The target is the bacterial ElaA protein: MSKLTDSISWRFVDFESLTTGELYALLQLRSEVFVVEQNCVFQDMDGADAQAMHLLGTLQGQLVAYARCFAAGVKFAEASIGRVITRDVLRGSGAGHVLVQQAIAQLSQHWGRQAIRIGAQARLESFYAQHGFVSSGATYIEDDIPHIEMLRSA

The starting minibinder was: SYWERQARRALEVARRYVDPDNEEAQRLFREAGRKLDADDLLEFYRILNAIMEKYAPENLSEFFDKHFTEDGR

Backbone model:
Amino acid sequence: MSKLTDSISWRFVDFESLTTGELYALLQLRSEVFVVEQNCVFQDMDGADAQAMHLLGTLQGQLVAYARCFAAGVKFAEASIGRVITRDVLRGSGAGHVLVQQAIAQLSQHWGRQAIRIGAQARLESFYAQHGFVSSGATYIEDDIPHIEMLRSA
Amino acid sequence: SYWERQARRALEVARRYVDPDNEEAQRLFREAGRKLDADDLLEFYRILNAIMEKYAPENLSEFFDKHFTEDGR
Repeated sequence: MSKLTDSISWRFVDFESLTTGELYALLQLRSEVFVVEQNCVFQDMDGADAQAMHLLGTLQGQLVAYARCFAAGVKFAEASIGRVITRDVLRGSGAGHVLVQQAIAQLSQHWGRQAIRIGAQARLESFYAQHGFVSSGATYIEDDIPHIEMLRSA
Repeated sequence: SYWERQARRALEVARRYVDPDNEEAQRLFREAGRKLDADDLLEFYRILNAIMEKYAPENLSEFFDKHFTEDGR
């Protein structure tokens, strides 16, 4: 018996290995979710994408899941995961958990097992806690929503 | 606002996963409601997540995936 998430094809690629179609699709998805749907005016294309590994989840040729991963020393002293998205078609399927598991696994395979830090929206604290992230104490308000820095030990 | 609407939706959905006769859970839902009414979203989400972790049924992972996935930053 197959879950919908078993049908997702995963790629973990550096910026230079993205096709122009893949690059457009991930930037379009990020703009749709973070800027348009969340009604938040900010510079999503922050100049860091060339330094990142990009985790792409596709279903039937469509980008449906995404995360951006950095090595230690790029965004934080630790390695990091951000820009975590699943599309509505995956809602309730467990895809968010699979995406985070993939990001941790791929990051660890690529740069070695190590601590990972995230700046999570506070509403997602318990979601990330299921993956070993623990609040590091720092909280802040950004775009009218509280955020919590969280750390996952190696 | 967008975030207030999302918070009220999360509260409404969370109540469906928890036994309405669980008096401690219901007290905590009321406390979360007071935090939301006071625009204290940080404390609201901490209370809501604590309720779901302690009193929600086995499908807690499904609840968080369904209603809490989509992290912008």

All structures and binding effects described here came from computation, not from experiment.

## Round 1: L42→E/G72→A

L42→E/G72→A was predicted to be deleterious. L42, in binder helix 3, had packed against the target's P146 and I148, while the binder's loop residue G72 only grazed the surface. The variant had no reliable pose. A charge probably suited that nonpolar patch poorly, though either swap could have been responsible.

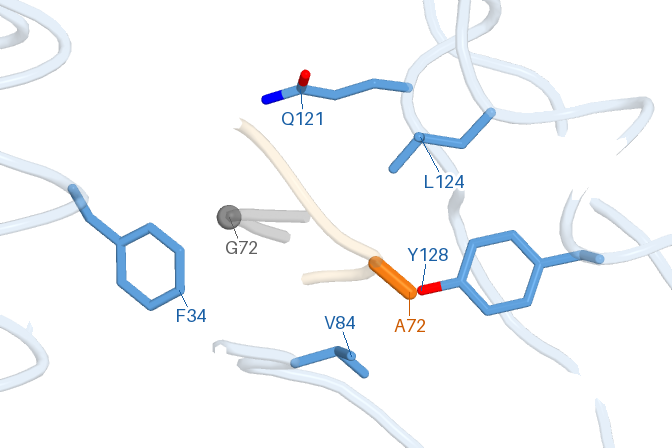
G72→A overlaid on the parent's pose, with the old side chain gray, the new one orange and target F34, V84 and Q121 blue. These views use one predicted model apiece and draw its polar contacts as dashes; some don't hold up in repeat predictions, and the text doesn't count them.

## Round 2: E62→P

E62→P scored below the parent and could not be placed with confidence. Binder E62 had made no lasting target contact, so the likely cost was structural: proline lacks a backbone NH and may have distorted helix 4.

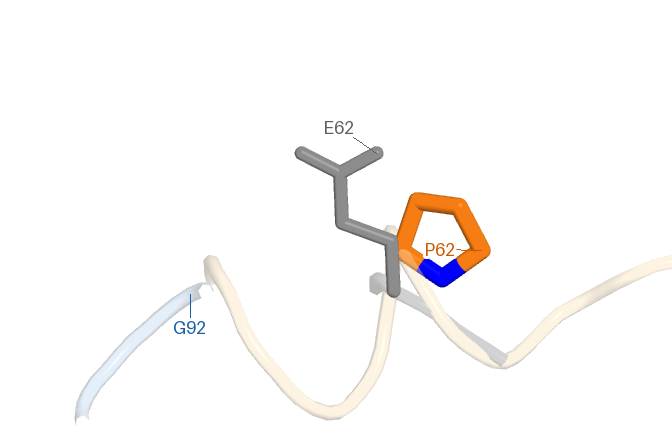
E62→P with target G92.

## Round 3: L42→Q/R73→Y

The predicted effect of L42→Q/R73→Y was strongly negative, and the pose became uncertain. The binder's terminal R73 had lain against target F42 and formed a salt bridge with target D143. Tyrosine could not supply that charge, and glutamine made binder position 42 polar, so both may have hurt.

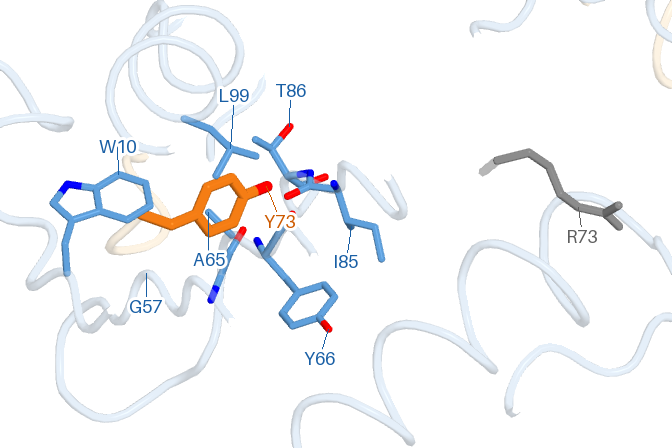
R73→Y overlaid on the parent's pose, with target Y66, I85 and T86.

## Round 4: F68→Q

F68→Q was predicted to be neutral and was not kept. The binder's loop phenylalanine had packed on target R123 and L124, hydrogen-bonding to R123 through its backbone. Glutamine leaned on target F127 instead, and binder S61 lost a hydrogen bond to target H97. The ring seemed dispensable in this parent.

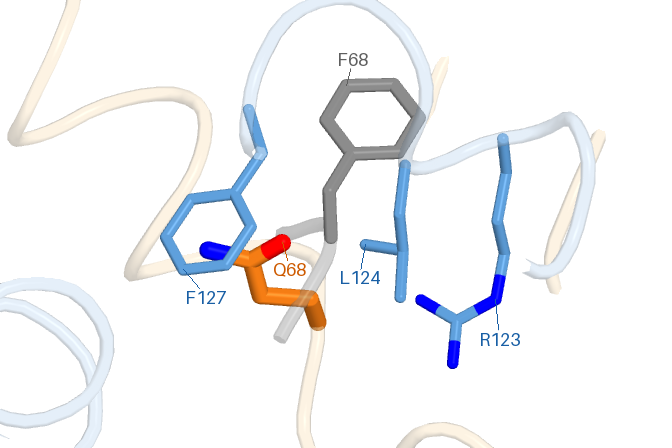
F68→Q with target R123, L124 and F127.

## Round 5: L42→R/E53→R/R73→Q

L42→R/E53→R/R73→Q scored far below the parent, with no dependable pose. Besides altering binder positions 42 and 73, it replaced helix 3's E53, which had hydrogen-bonded to target S126. With a nonpolar contact, a hydrogen bond and a salt bridge all at stake, the blame could not be apportioned.

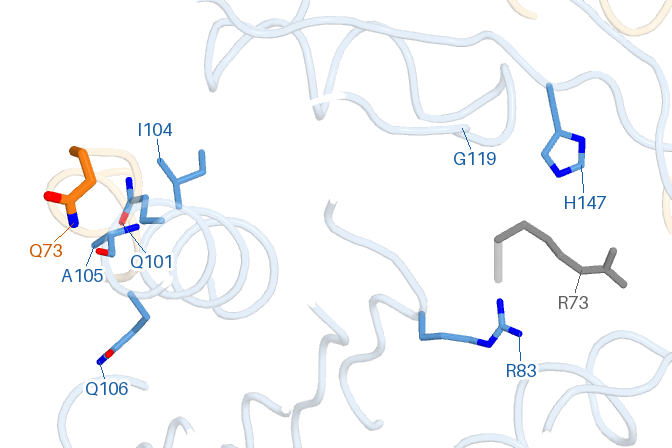
R73→Q overlaid on the parent's pose, with target R83, G119 and H147.

## Round 6: W3→Y/D71→S

Together, W3→Y/D71→S were predicted to be deleterious, leaving the binder's placement unresolved. W3, in binder helix 1, had nestled among target Q38, R123, D144 and I145 and hydrogen-bonded to the D143 backbone. The binder's loop residue D71 had hydrogen-bonded to target Y128 and V84. The smaller replacements may have fallen short of these partners.

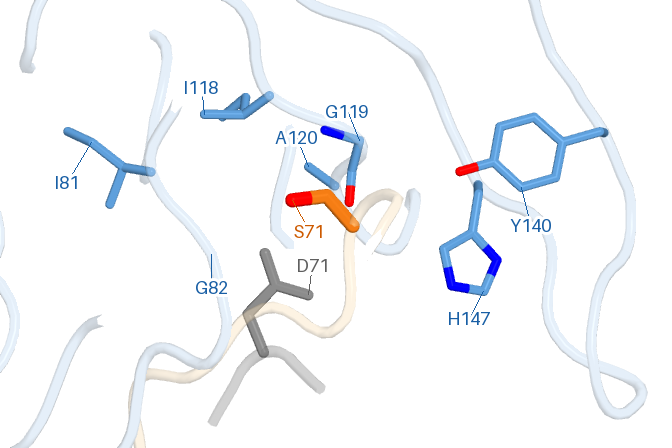
D71→S overlaid on the parent's pose, with target G82, G119 and A120.

## Round 7: W3→E

W3→E scored below the parent, again without a trustworthy pose. Glutamate offered neither tryptophan's broad surface nor its ring NH, and would have brought negative charge near target D143 and D144. The site appeared to prefer the large indole.

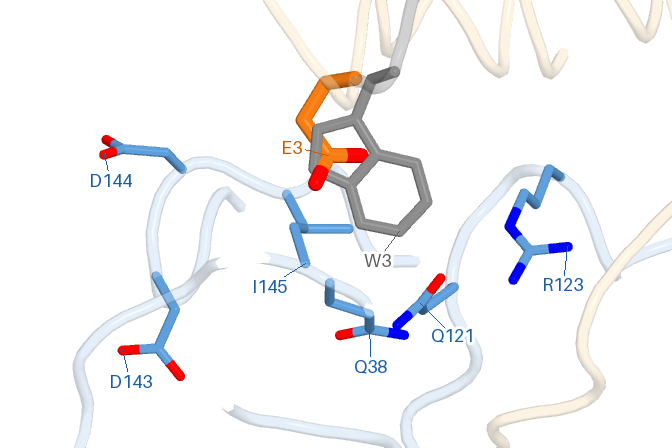
W3→E with target Q38, R123, D143, D144 and I145.

## Round 8: Y45→Q/D71→V

Y45→Q/D71→V had a large negative predicted effect, and no clear pose emerged. Y45, in binder helix 3, had rested on target R123. Glutamine removed that ring, while valine's side chain could not reproduce the hydrogen bond from binder D71 to target Y128. Either loss could have mattered.

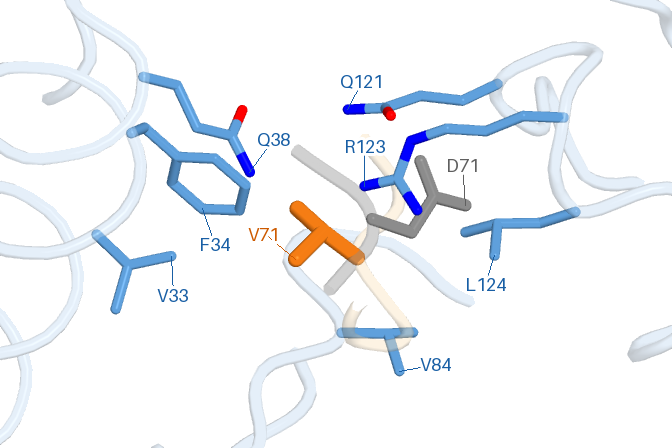
D71→V with target V84, Q121 and L124.

## Round 9: Y45→H

Y45→H was predicted to be strongly deleterious, and the pose was uncertain. Histidine is aromatic but smaller and more polar than tyrosine, so a ring alone was apparently not enough against target R123.

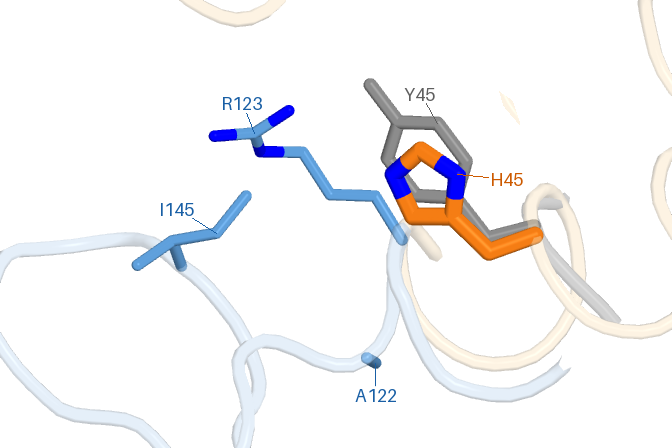
Y45→H overlaid on the parent's pose, with target A122, R123 and I145.

## Round 10: Y45→R

Y45→R scored far below the parent and did not settle into a reliable pose. It would have set a positive charge beside target R123. Taken together, the swaps here suggested a need for tyrosine's broad, uncharged face, which can stack on arginine.

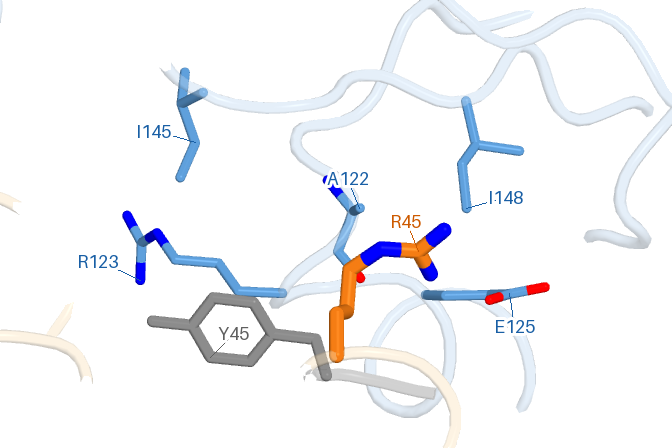
Y45→R overlaid on the parent's pose, with target A122, R123 and E125.

## Round 11: D65→F

D65→F was predicted to be beneficial and became the parent. In binder helix 4, D65 had hydrogen-bonded to the backbone of target G92, S93, G94 and G96. Phenylalanine packed on target G96 and F127 instead. In this setting, the new nonpolar contact seemingly outweighed those bonds and some lost packing by binder F64 and F68.

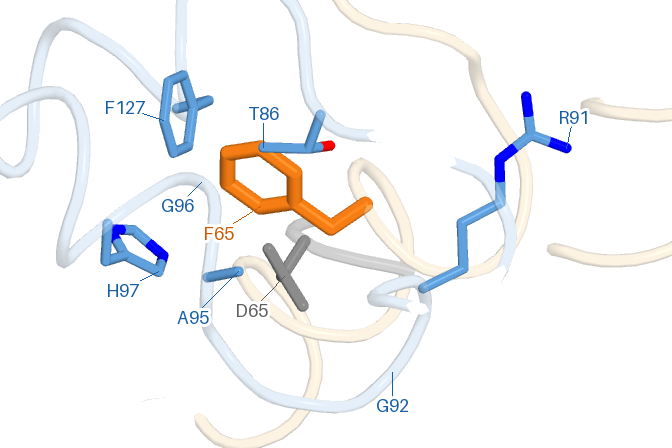
D65→F with target G92, G96 and F127.

## Round 12: F65→D/T69→R/E70→F

F65→D/T69→R/E70→F scored far above the parent and replaced it. The restored binder D65 hydrogen-bonded to the target's G92–G94 backbone. In the binder's loop, T69 had hydrogen-bonded to target E37 and R91; arginine formed salt bridges with target E37 and D88, despite the like charge of R91 nearby.

Binder E70 had hardly engaged the target in this parent, whereas F70 packed on target T86, G96, L124 and F127. It thus covered the patch F65 had used, plausibly letting the binder have both aromatic packing and aspartate's hydrogen bonds. No swap's share was isolated.

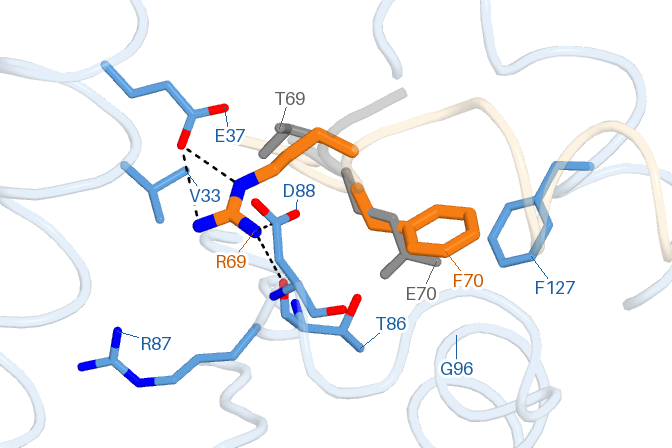
T69→R and E70→F with target E37, D88, G96 and F127.

## Round 13: L60→M/D65→E

The predicted effect of L60→M/D65→E was negative. L60, in binder helix 4, had packed on target S126 and Q130, which methionine only brushed. The longer E65 bonded to the backbone of target G94 and G96 rather than G92–G94. Looser packing or this shifted fit could have explained the drop.

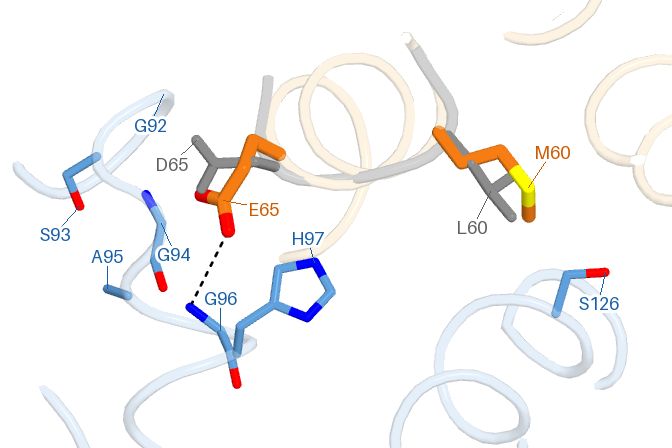
D65→E and L60→M with target G92, G94, G96 and S126.

## Round 14: L60→F/F70→G

L60→F/F70→G was predicted to be highly deleterious. Binder F60 kept leucine's contacts, but G70 surrendered the ring's packing and made only backbone hydrogen bonds, to target Q38 and R123. Binder N49 also lost its bonds to target S126. The missing ring was the likelier cause, though it was not tested alone.

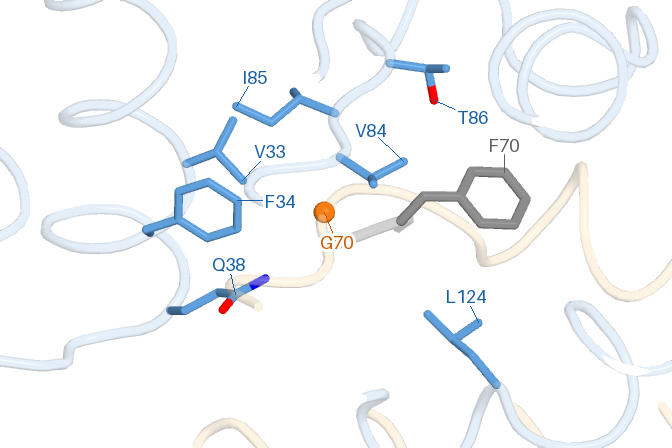
F70→G with target Q38, T86 and L124.

## Round 15: L42→I

L42→I scored far below the parent. Leucine had packed on target T139, P146 and I148; isoleucine no longer reached I148. That small change hardly explained so large a penalty, although branching closer to the backbone may have fitted helix 3 or this patch less well.

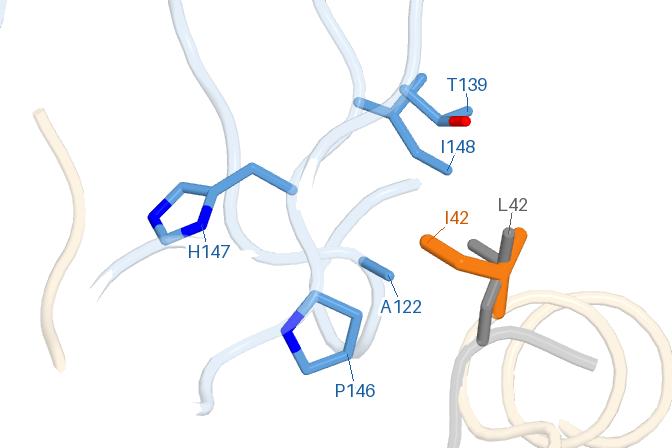
L42→I with target T139, P146 and I148.

## Round 16: N49→R

For N49→R, the predicted effect was sharply negative. The asparagine, in binder helix 3, had hydrogen-bonded to the side chain and backbone of target S126. Arginine traded those bonds for a salt bridge with target E125, while binder W3, L42 and E53 lost some packing. The new charge pair apparently could not replace a short, well-fitted amide.

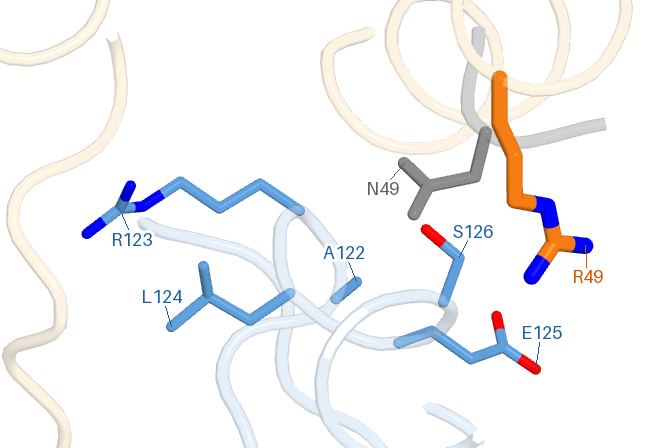
N49→R with target E125 and S126.

## Round 17: D65→W

D65→W was predicted to be strongly deleterious. Tryptophan packed on target G94, H97 and F127 but gave up aspartate's hydrogen bonds, and binder N49 lost its bonds to target S126. Phenylalanine had helped here earlier, but tryptophan is bulkier, and with binder F70 already on target F127, another ring may have added little.

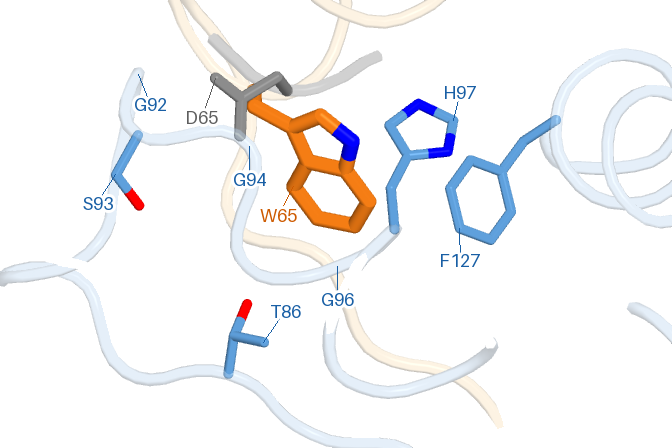
D65→W with target G94, H97 and F127.

## Round 18: A10→D/H67→I

A10→D/H67→I scored above the parent and was carried forward. A10, in binder helix 1, had lacked a stable contact; aspartate formed a salt bridge with target R123. Helix 4's H67 had only skimmed target R91, whereas I67 hydrogen-bonded to R123 through its backbone. Binder R46 lost its salt bridge to target E125. Better engagement of R123 may explain the gain, but neither swap was tested alone.

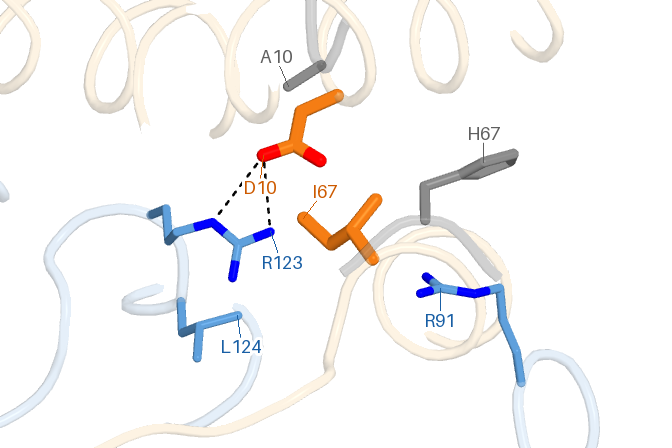
H67→I and A10→D with target R91, R123 and L124.

## Round 19: F68→Y/R69→Q/F70→L

F68→Y/R69→Q/F70→L had a strongly negative predicted effect. In this parent the binder's loop sat differently, with F68 on target V84, T86, G96, L124 and F127, and F70 on target V33, F34, Q38 and I85. Y68 kept its packing and added a hydrogen bond to target Y128. However, Q69 lost the salt bridges to target E37 and D88, and L70 retained only target V33. These losses probably dominated.

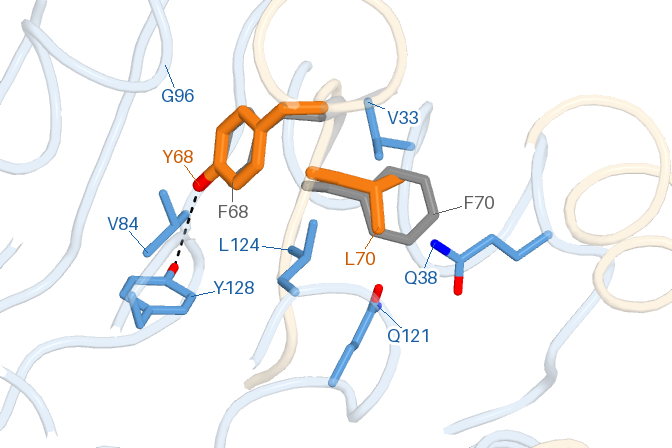
F68→Y and F70→L with target V33, V84, L124 and Y128.

## What the predictions favor

The best design came from round 18, carried A10→D/H67→I/T69→R/E70→F, and scored far above the start: SYWERQARRDLEVARRYVDPDNEEAQRLFREAGRKLDADDLLEFYRILNAIMEKYAPENLSEFFDKIFRFDGR

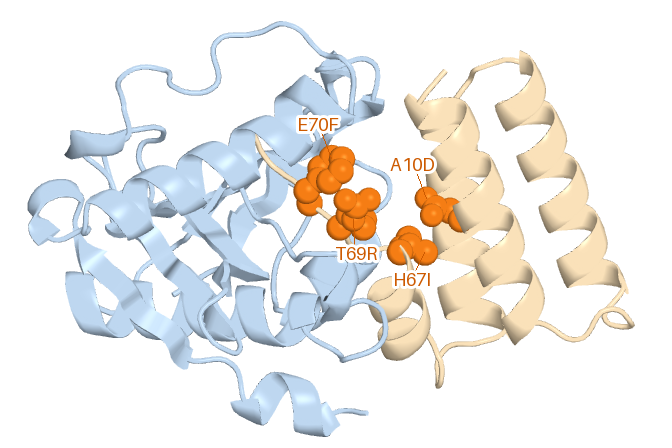
The final complex, with the target pale blue, the binder pale orange and side chains changed from the start as orange spheres.

The predictions favored a binder loop with aromatic rings at 68 and 70, covering the target's L124/F127 and V33/F34 patches, and an arginine at 69 facing target E37 and D88. Binder D71 hydrogen-bonded to target Y128, and binder R73 paired with target E142 and D143, although both were only ever changed alongside other residues.

On the binder's helices, the models preferred tryptophan at 3 and tyrosine at 45 against target R123, with an acid at 10 pairing with it. They also favored leucine at 42 on target P146, asparagine at 49 on target S126 and, once binder F70 was present, aspartate at 65 against the target's glycine-rich backbone.

The swaps to avoid, by these predictions, were proline in helix 4, smaller or charged replacements for binder W3, Y45 and F70, any tested substitute for binder L42, and bulky side chains that displaced the close hydrogen bonds of binder N49 and D65 in the later designs.